# Fitting a minibinder to a bacterial isochorismatase-like protein

The most distinctive residue of the site was a tyrosine set among the arginines of a target helix, near a proline-containing patch and more arginines on neighbouring strands. The target was a bacterial isochorismatase-like domain-containing protein, and the binder a helical, 92-residue minibinder.

Target sequence: MWPVGESDRALLILDMTADHVSGPSSVPGAAGIVRYVQGELRYFRERGRPVVFAMTAPDLSDPPAILTELTPRSDERVLFKAAPSAFFDTDLGEVLKAQRVRRLTLVGLETHTSVLLSAADAVARGLQVVVPEPCVCARNADDHRFALRQIRDVWPQWPNSPLAGNGGDPDETGRLRRPDGPDGAG

Starting binder: MLELIIDYIEYMNPDDEDDMRNLWYMLFDYYSNSNGEDDDFEEYEDLYESPEYQEVVKELKVLVREYKETGDEEILEEIDDVISDYLEEVLQ

The two are predicted to dock like this:
């Protein structure tokens, strides 16, 4: 049973497997993000905040290996997914709700697939999302930039978005998120 | 690369610790790529907590706002100078 407490933030690490970071099928540039993903991992661990690893594993009899530099602890959840979104057909949403997470940091590979689509599902569930640019990458630079623009520029403009007002000081708006309304699914 | 940093500075909330950390990671990466340095990020990863960093971010927020309001390309050069001077000083 995962603890329930004051932790309103969680880290989701997506597809940081040995094969994706190095070797013949790796994502170019993935080796360069490892140090920043490690930085986020240390930051969350030092604060006792939840960490979840999600890996694409179409065949569970031969699951991919998480990069050794990011070895999960026994109290950290490891999920296997068969779709780009880590929420699809997994218990990720229930894990996050049980821990009262309101803000999800997403890191890993690739910016425009697992990261973007998991971020979209998180936003649809009313979560704030943080996608640190140095902690994500994609094979195609245009896809990488497109994905970040969706999160930073497009989604915050939707009515009742949990991301509304994320780009500035919380002065007159005073509203960083809308978690309490059924029509505030953003 | 500098355009991505400028866009993030406009977007980010300087009272939000996640945003301050993300910007710090972006600045460190920018410096490392620009200078061919392979500095140990772990040694510097907590610099976003320093009062000096907080002051630099306040200055950058002002400059980026002025750039977005005026389109003055000399402000872009000033932003680059502020970033470079700060990073050279703290990453020794």
């Amino acid at each position: 049973m995962w603890p329930v407490g004051e932790s309103d933030r969680a880290l989701l690490i997506l597809d940081m497997t040995a094969d994706h970071v190095s070797g013949p099928s790796s994502v170019p540039g993935a080796a360069g993000i490892v140090r920043y993903v490690q930085g986020e991992l240390r930051y969350f661990r030092e604060r006792g905040r939840p960490v979840v690893f999600a890996m694409t594993a179409p065949d569970l009899s031969d699951p991919p290996a998480i990069l050794t530099e990011l070895t999960p602890r026994s109290d950290e959840r490891v999920l296997f997914k068969a779709a780009p979104s880590a929420f699809f057909d997994t218990d990720l949403g229930e894990v996050l709700k049980a821990q009262r997470v309101r803000r999800l940091t997403l890191v890993g590979l690739e910016t425009h697939t697992s990261v973007l689509l998991s971020a979209a599902d998180a936003v649809a569930r009313g979560l704030q999302v943080v996608v640190p640019e140095p902690c994500v990458c994609a094979r195609n630079a245009d896809d990488h930039r497109f994905a970040l623009r969706q999160i930073r520029d497009v989604w915050p403009q939707w009515p009742n978005s949990p991301l509304a007002g994320n780009g500035g000081d919380p002065d007159e708006t005073g509203r960083l998120r809308r978690p309490d309304g059924p029509d505030g699914a953003g | 690369m500098l355009e991505l940093i400028i866009d993030y500075i406009e977007y980010m909330n300087p009272d939000d610790e996640d945003d301050m950390r993300n910007l710090w990671y972006m600045l460190f990466d920018y410096y490392s790529n620009s200078n061919g340095e392979d500095d140990d990020f772990e040694e510097y990863e907590d610099l976003y907590e320093s009062p000096e960093y907080q002051e630099v971010v306040k200055e950058l927020k002002v400059l980026v706002r002025e750039y977005k309001e005026t389109g003055d390309e000399e402000i872009l050069e000033e932003i680059d100078d502020v970033i470079s001077d700060y990073l050279e000083e703290v990453l020794q």

All structures and effects on binding were computed, not measured, and reflect how a structure prediction model judged the interface. Each mutant carried swaps in the binder and was compared with the reference, the best design up to that point.

## 1. Y8E, Y25R, D29W

Together, Y8E, Y25R and D29W were predicted to be damaging. On binder helix 2, Tyr25 had rested against target Tyr36, Glu40, Pro134 and Cys135; arginine paired with Glu40 but lacked that packing. Binder Trp29 reached target Pro134, Glu8 left target Arg152, and the binder shifted.

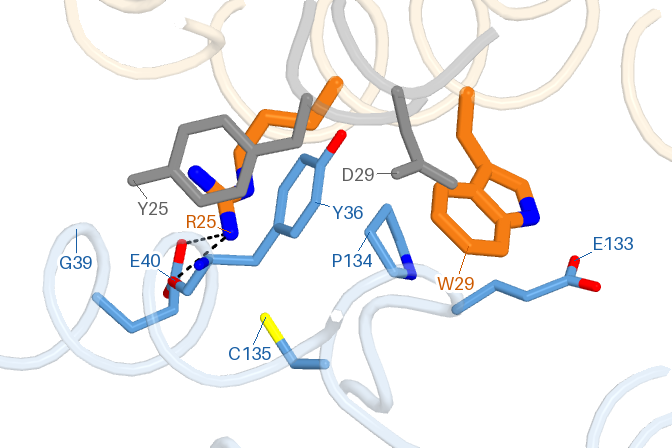
Y25R and D29W, with old side chains gray and new ones orange, beside target Tyr36, Glu40 and Pro134 in blue. Each close-up shows one of several predicted models, with close polar atoms joined by dashes; the description keeps to bonds found in a majority of the models.

## 2. D18S, D39S, E49Y

With D18S, D39S and E49Y, the design was far less likely to bind, by the model. Binder Asp18 had bridged Arg9 and Arg103 on the target's strands, which serine hardly reached. Binder Ser39 only grazed target Arg35, and Tyr49 replaced a salt bridge to target Arg47 with a hydrogen bond. Removing acids opposite arginines was the probable cost.

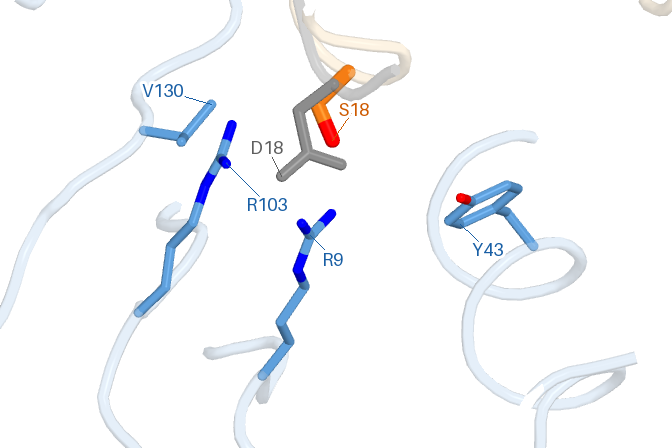
D18S beside target Arg9, Arg103 and Val130.

## 3. D18T, F28S, F41K

D18T, F28S and F41K were predicted to be very harmful. The model could not place this mutant reliably. The swaps removed the binder's Asp18 charge and both phenylalanines that had lain against target Tyr36, and either loss might have mattered.

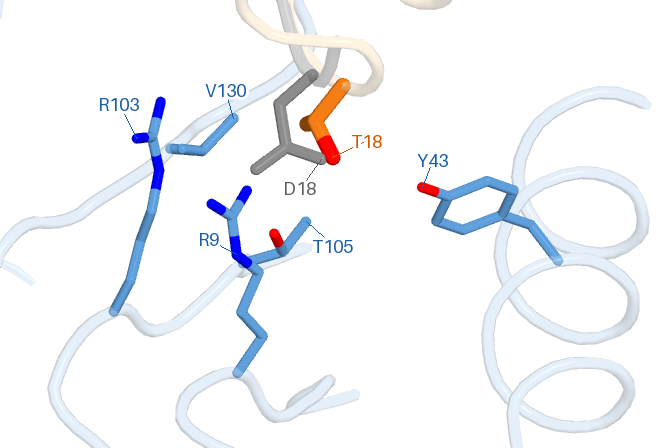
D18T, overlaid on the earlier pose, near target Arg9 and Arg103.

## 4. R21A, E45R, K61Y

The model rated R21A, E45R and K61Y severely damaging, and found no dependable placement. Binder Arg21 had paired with target Glu40, which alanine cannot do, and Arg45 presumably faced repulsion from target Arg42. Binder Lys61 had made no lasting contact.

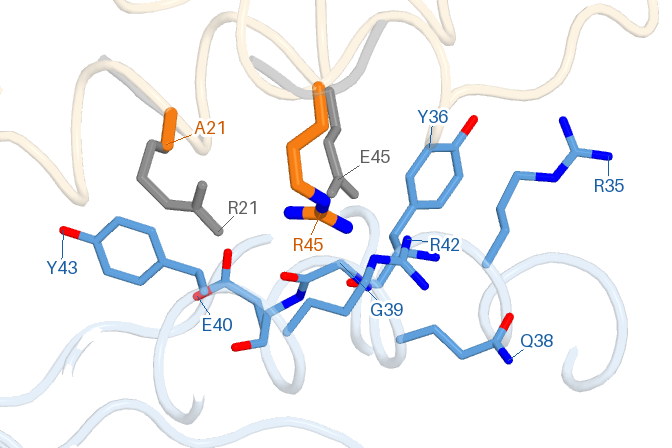
E45R and R21A, overlaid on the earlier pose, near target Glu40, Arg42 and Tyr43.

## 5. Y11E, D19Y, R21Y

Y11E, D19Y and R21Y made binding much less likely, by the model, and left the pose uncertain. Binder Tyr11 had leaned on target Arg152 and Asn166, whereas binder Asp19 was peripheral. Losing the positive charge opposite target Glu40 may again have contributed.

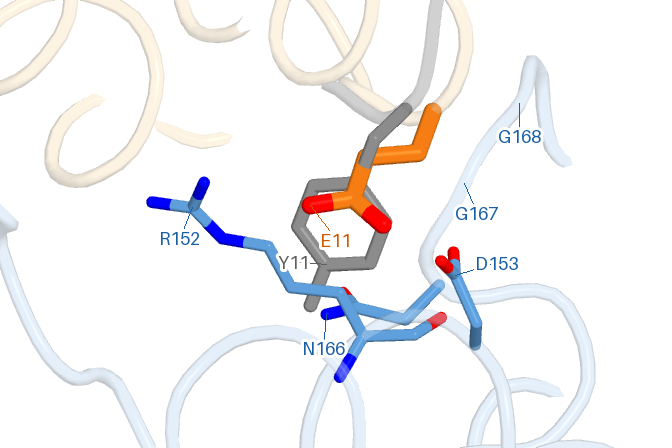
Y11E, overlaid on the earlier pose, near target Arg152, Asp153 and Asn166.

## 6. E17Q, F28M, F41I

The E17Q, F28M and F41I combination was predicted to be strongly harmful. Binder Met28 lost target Tyr36, Ile41 kept that ring but lost target Arg35, and Gln17 turned from target Tyr43 to Arg47. The binder moved, suggesting that its flat aromatic rings had helped seat it.

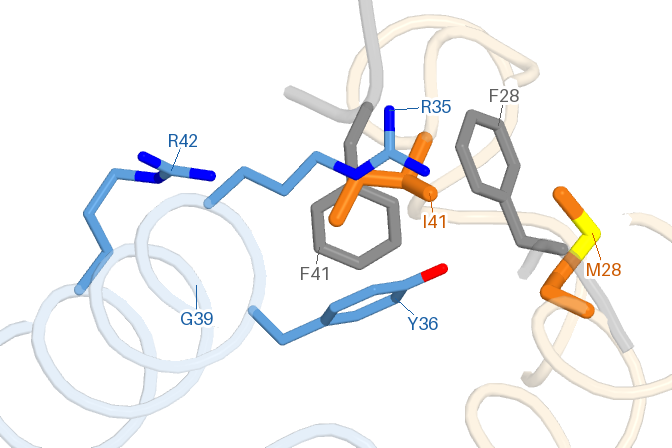
F41I and F28M beside target Arg35 and Tyr36.

## 7. D18E, R21W, M26F

D18E, R21W and M26F came out as damaging in the prediction. Binder Glu18 retained the bridges to target Arg9 and Arg103, but its longer chain approached the like-charged Glu40. Binder Trp21 could not pair with that glutamate, and wider packing by Phe26 in the shifted pose apparently did not compensate.

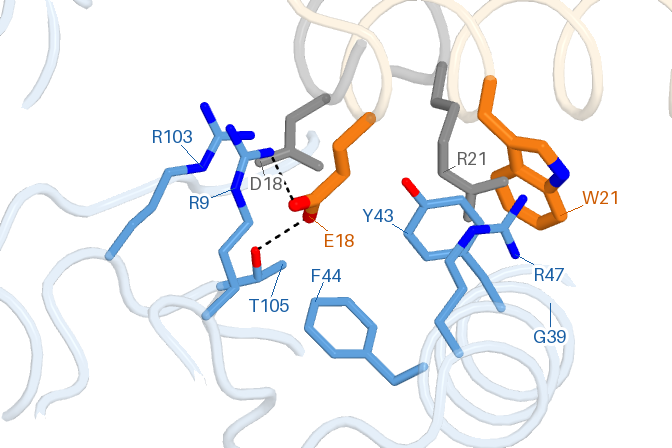
D18E and R21W among target Arg9, Tyr43 and Arg103.

## 8. D39Y, E42L, E45M

D39Y, E42L and E45M were predicted to be advantageous, and this mutant replaced the start as the reference. On binder helix 3, both glutamates had paired with target Arg42, but Glu45 also sat near target Glu46. Now Leu42 lay against target Gln38 and Met45 covered target Gly39 and Arg42, while binder Asp46 took over the salt bridge. Binder Tyr39 only brushed target Arg35. Glycine leaves a helix surface open, so nonpolar cover there plausibly helped, although no swap was tested alone.

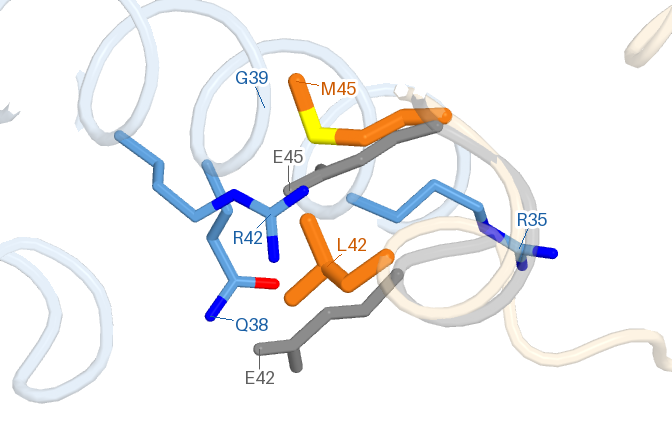
E42L and E45M beside target Gln38, Gly39 and Arg42.

## 9. P14H, D38E, M45I

Adding P14H, D38E and M45I was predicted to be harmful. Binder Ile45, shorter than methionine and branched, met target Gly39 but no longer Arg42. Binder Glu38 lost the salt bridge to target Arg35, His14 found no stable partner, and the pose changed.

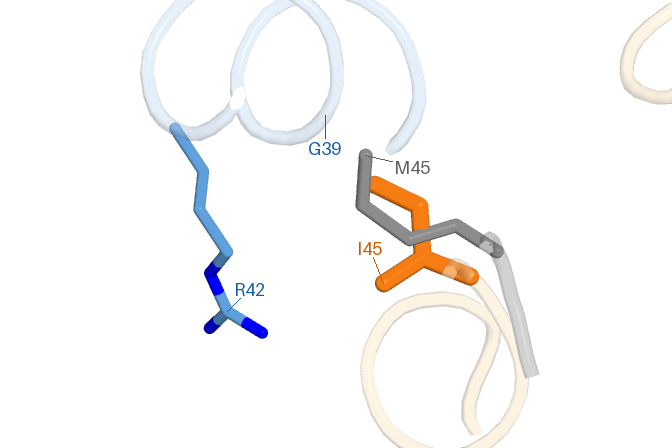
M45I beside target Gly39 and Arg42.

## 10. R21K, F28M, D38T

By the model, the R21K, F28M and D38T mutant was far less likely to bind. Binder Lys21 still paired with target Glu40, though without the hydrogen bond to Tyr43. As the binder shifted, Met28 and Thr38 scarcely reached target Tyr36 and Arg35, respectively, making them the likelier causes.

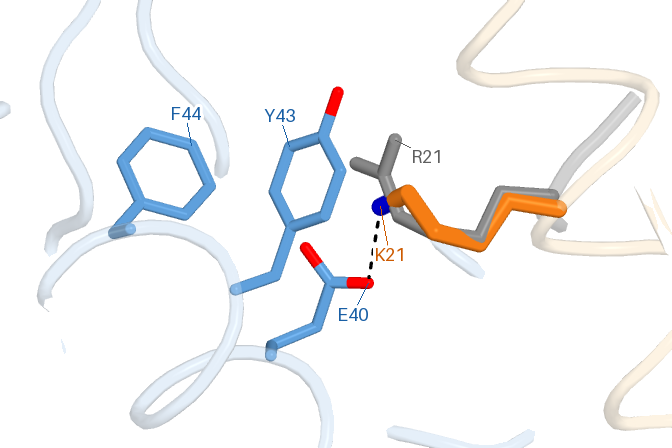
R21K beside target Glu40, Tyr43 and Phe44.

## 11. E3G, D18F, Y25F

E3G, D18F and Y25F were computed to be damaging. Binder Phe18 lay on target Val130 and Pro132 but formed no salt bridges, and Phe25 lacked the hydroxyl that had bonded to target Glu40. The pose moved too. These polar losses probably outweighed removing the binder's marginal Glu3.

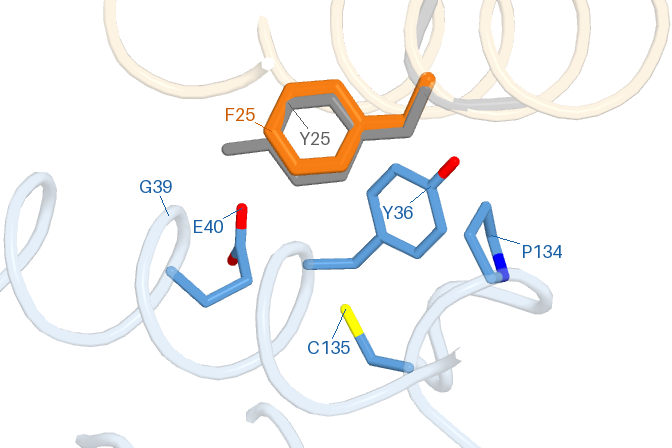
Y25F among target Tyr36, Glu40 and Pro134.

## 12. L4S, Y11K, N22V

The model predicted L4S, Y11K and N22V to be helpful, and all were carried into the new reference. On binder helix 1, Ser4 hydrogen-bonded to target Glu133 and Lys11 paired with target Asp153. Binder Val22 kept the packing against target Pro132 while giving up a hydrogen bond to the Glu133 backbone. The gain may have come from matching acids with polar partners and proline with a nonpolar one.

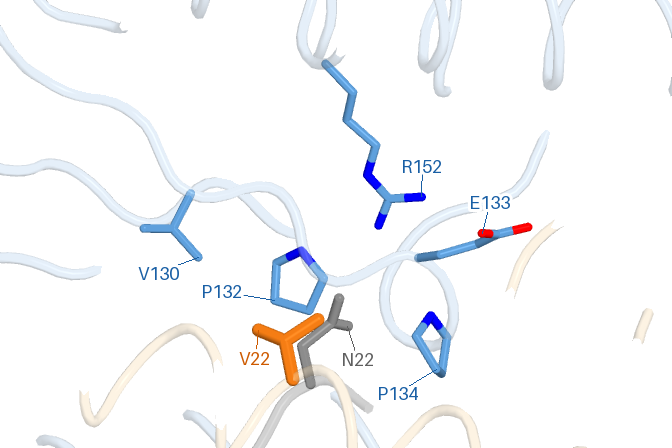
N22V beside target Pro132, Glu133 and Pro134.

## 13. E17Q, D18L, E49P

E17Q, D18L and E49P were predicted to be highly damaging. Together they removed salt bridges to target Arg9, Arg47 and Arg103, although binder Leu18 still touched target Val130. Proline may also have distorted binder helix 3.

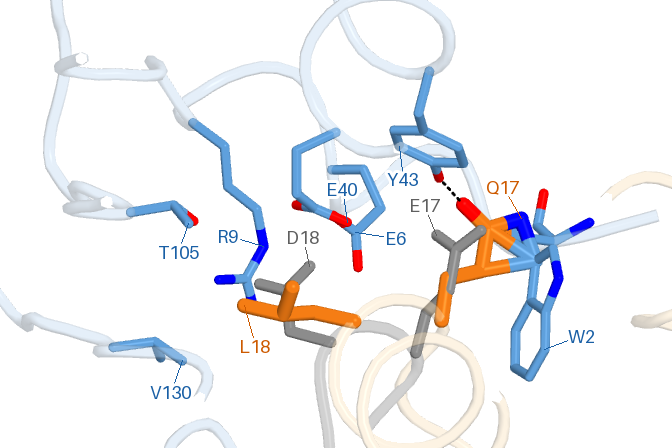
D18L and E17Q near target Arg9, Tyr43 and Val130.

## 14. Y8E, K11G, E17Q

Y8E, K11G and E17Q were predicted to be tolerated, leaving the reference unchanged. Binder Gly11 lost target Asp153, and Gln17 lost target Arg47 and most contact with Tyr43. A new salt bridge from binder Glu8 to target Arg152 perhaps compensated. E17Q thus seemed an unlikely main cause of the previous mutant's decline.

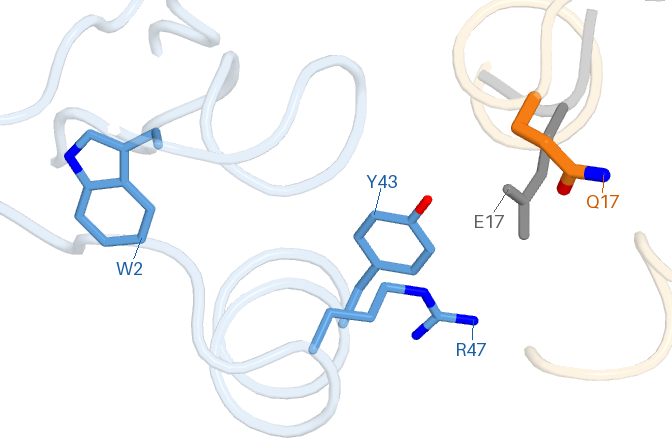
E17Q near target Trp2, Tyr43 and Arg47.

## 15. Y8F, E17T, R21K

With Y8F, E17T and R21K, binding was about as likely, by the model, and the reference stayed. Binder Phe8 still lay on target Arg152, Thr17 found target Asp169, and Lys21 held target Glu40 and Tyr43. Lysine therefore appeared adequate, pointing to the other swaps in mutant 10.

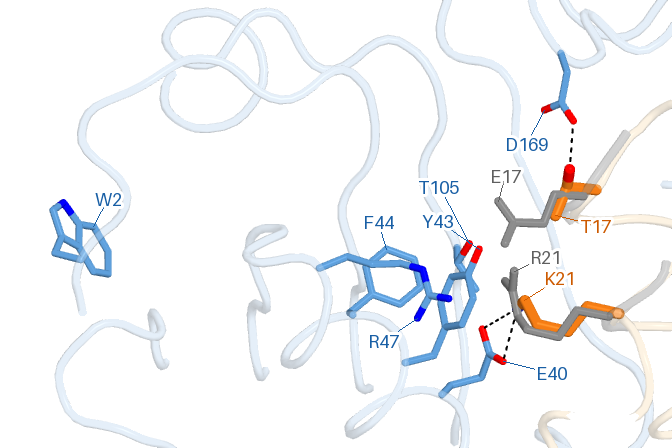
R21K and E17T near target Glu40, Tyr43 and Asp169.

## 16. D18W, Y39F, D46Q

The prediction for D18W, Y39F and D46Q was that they were very harmful. Binder Trp18 packed broadly, reaching target Tyr43 and Phe44, but offered the arginines no charge. Binder Gln46 also dropped the bridge to target Arg42, while Phe39 remained peripheral. Bulk seemed a poor substitute for charge pairing.

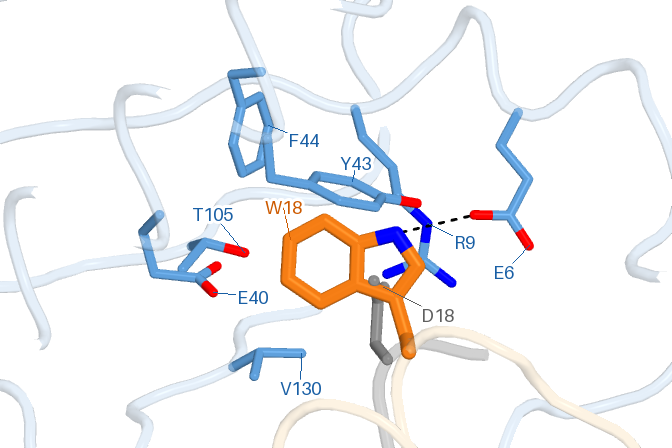
D18W among target Arg9, Tyr43, Phe44 and Val130.

## 17. L27M, D29Q, Y48F

L27M, D29Q and Y48F were predicted to be harmless, but were not kept. Binder Gln29 and Phe48 stayed against target Tyr36 and Tyr43, respectively, so the hydrogen bonds they gave up looked dispensable. Binder position 27 made no steady contact either way.

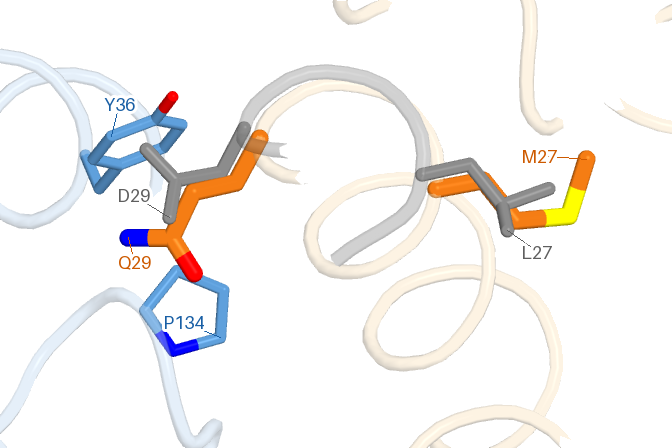
D29Q and L27M with target Tyr36 and Pro134.

## 18. P14A, D18Y, M26D

P14A, D18Y and M26D left the design much less likely to bind, by the model. Binder Tyr18 hydrogen-bonded to target Glu40 and Thr105 but lost the arginine bridges. Binder Asp26 surrendered methionine's packing against target Pro134, a poor partner for an acid, and Ala14 hardly touched the target.

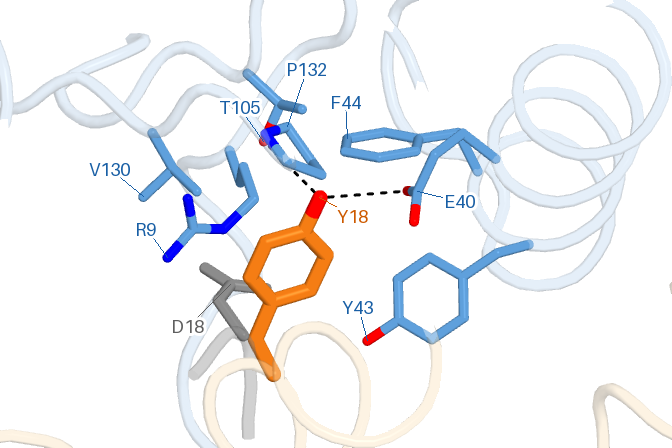
D18Y among target Arg9, Glu40 and Thr105.

## The best design and what the target wanted

Mutant 12 was the overall best, combining L4S, Y11K, N22V, D39Y, E42L and E45M. It was predicted to be far more likely to bind than the start, with a confidently modelled interface.

Final binder: MLESIIDYIEKMNPDDEDDMRVLWYMLFDYYSNSNGEDYDFLEYMDLYESPEYQEVVKELKVLVREYKETGDEEILEEIDDVISDYLEEVLQ

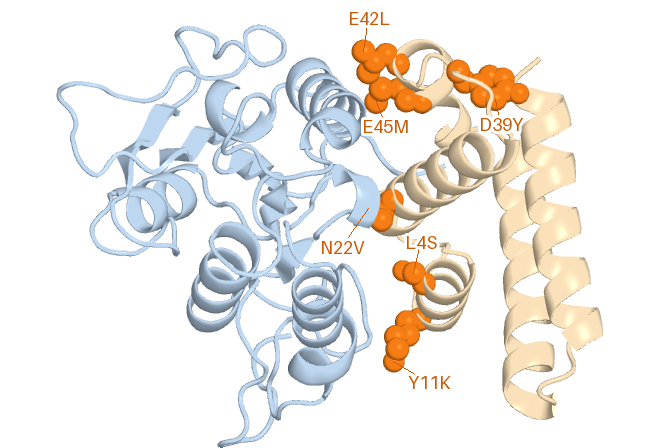
The final complex, with the target pale blue, the binder pale orange and side chains changed from the start as orange spheres.

The predictions favored a short acid at binder position 18, facing target Arg9 and Arg103. Every mutant replacing it fared worse, though always alongside other swaps. They also favored a positive residue at binder position 21 and tyrosine at 25 for target Glu40, phenylalanines at 28 and 41 for target Tyr36, and nonpolar residues at 22 and 26 for target Pro132 and Pro134.

Around this core, predicted gains came with binder Leu42 and Met45 along the target helix, and with binder Ser4 and Lys11 facing target acids. Binder positions 8, 11, 17, 29 and 48 accepted some variation. The changes to avoid, by the model, were removing the rings around target Tyr36, stripping several arginine-facing acids without a replacement, and trading the charges at binder positions 18 and 21 for bulk.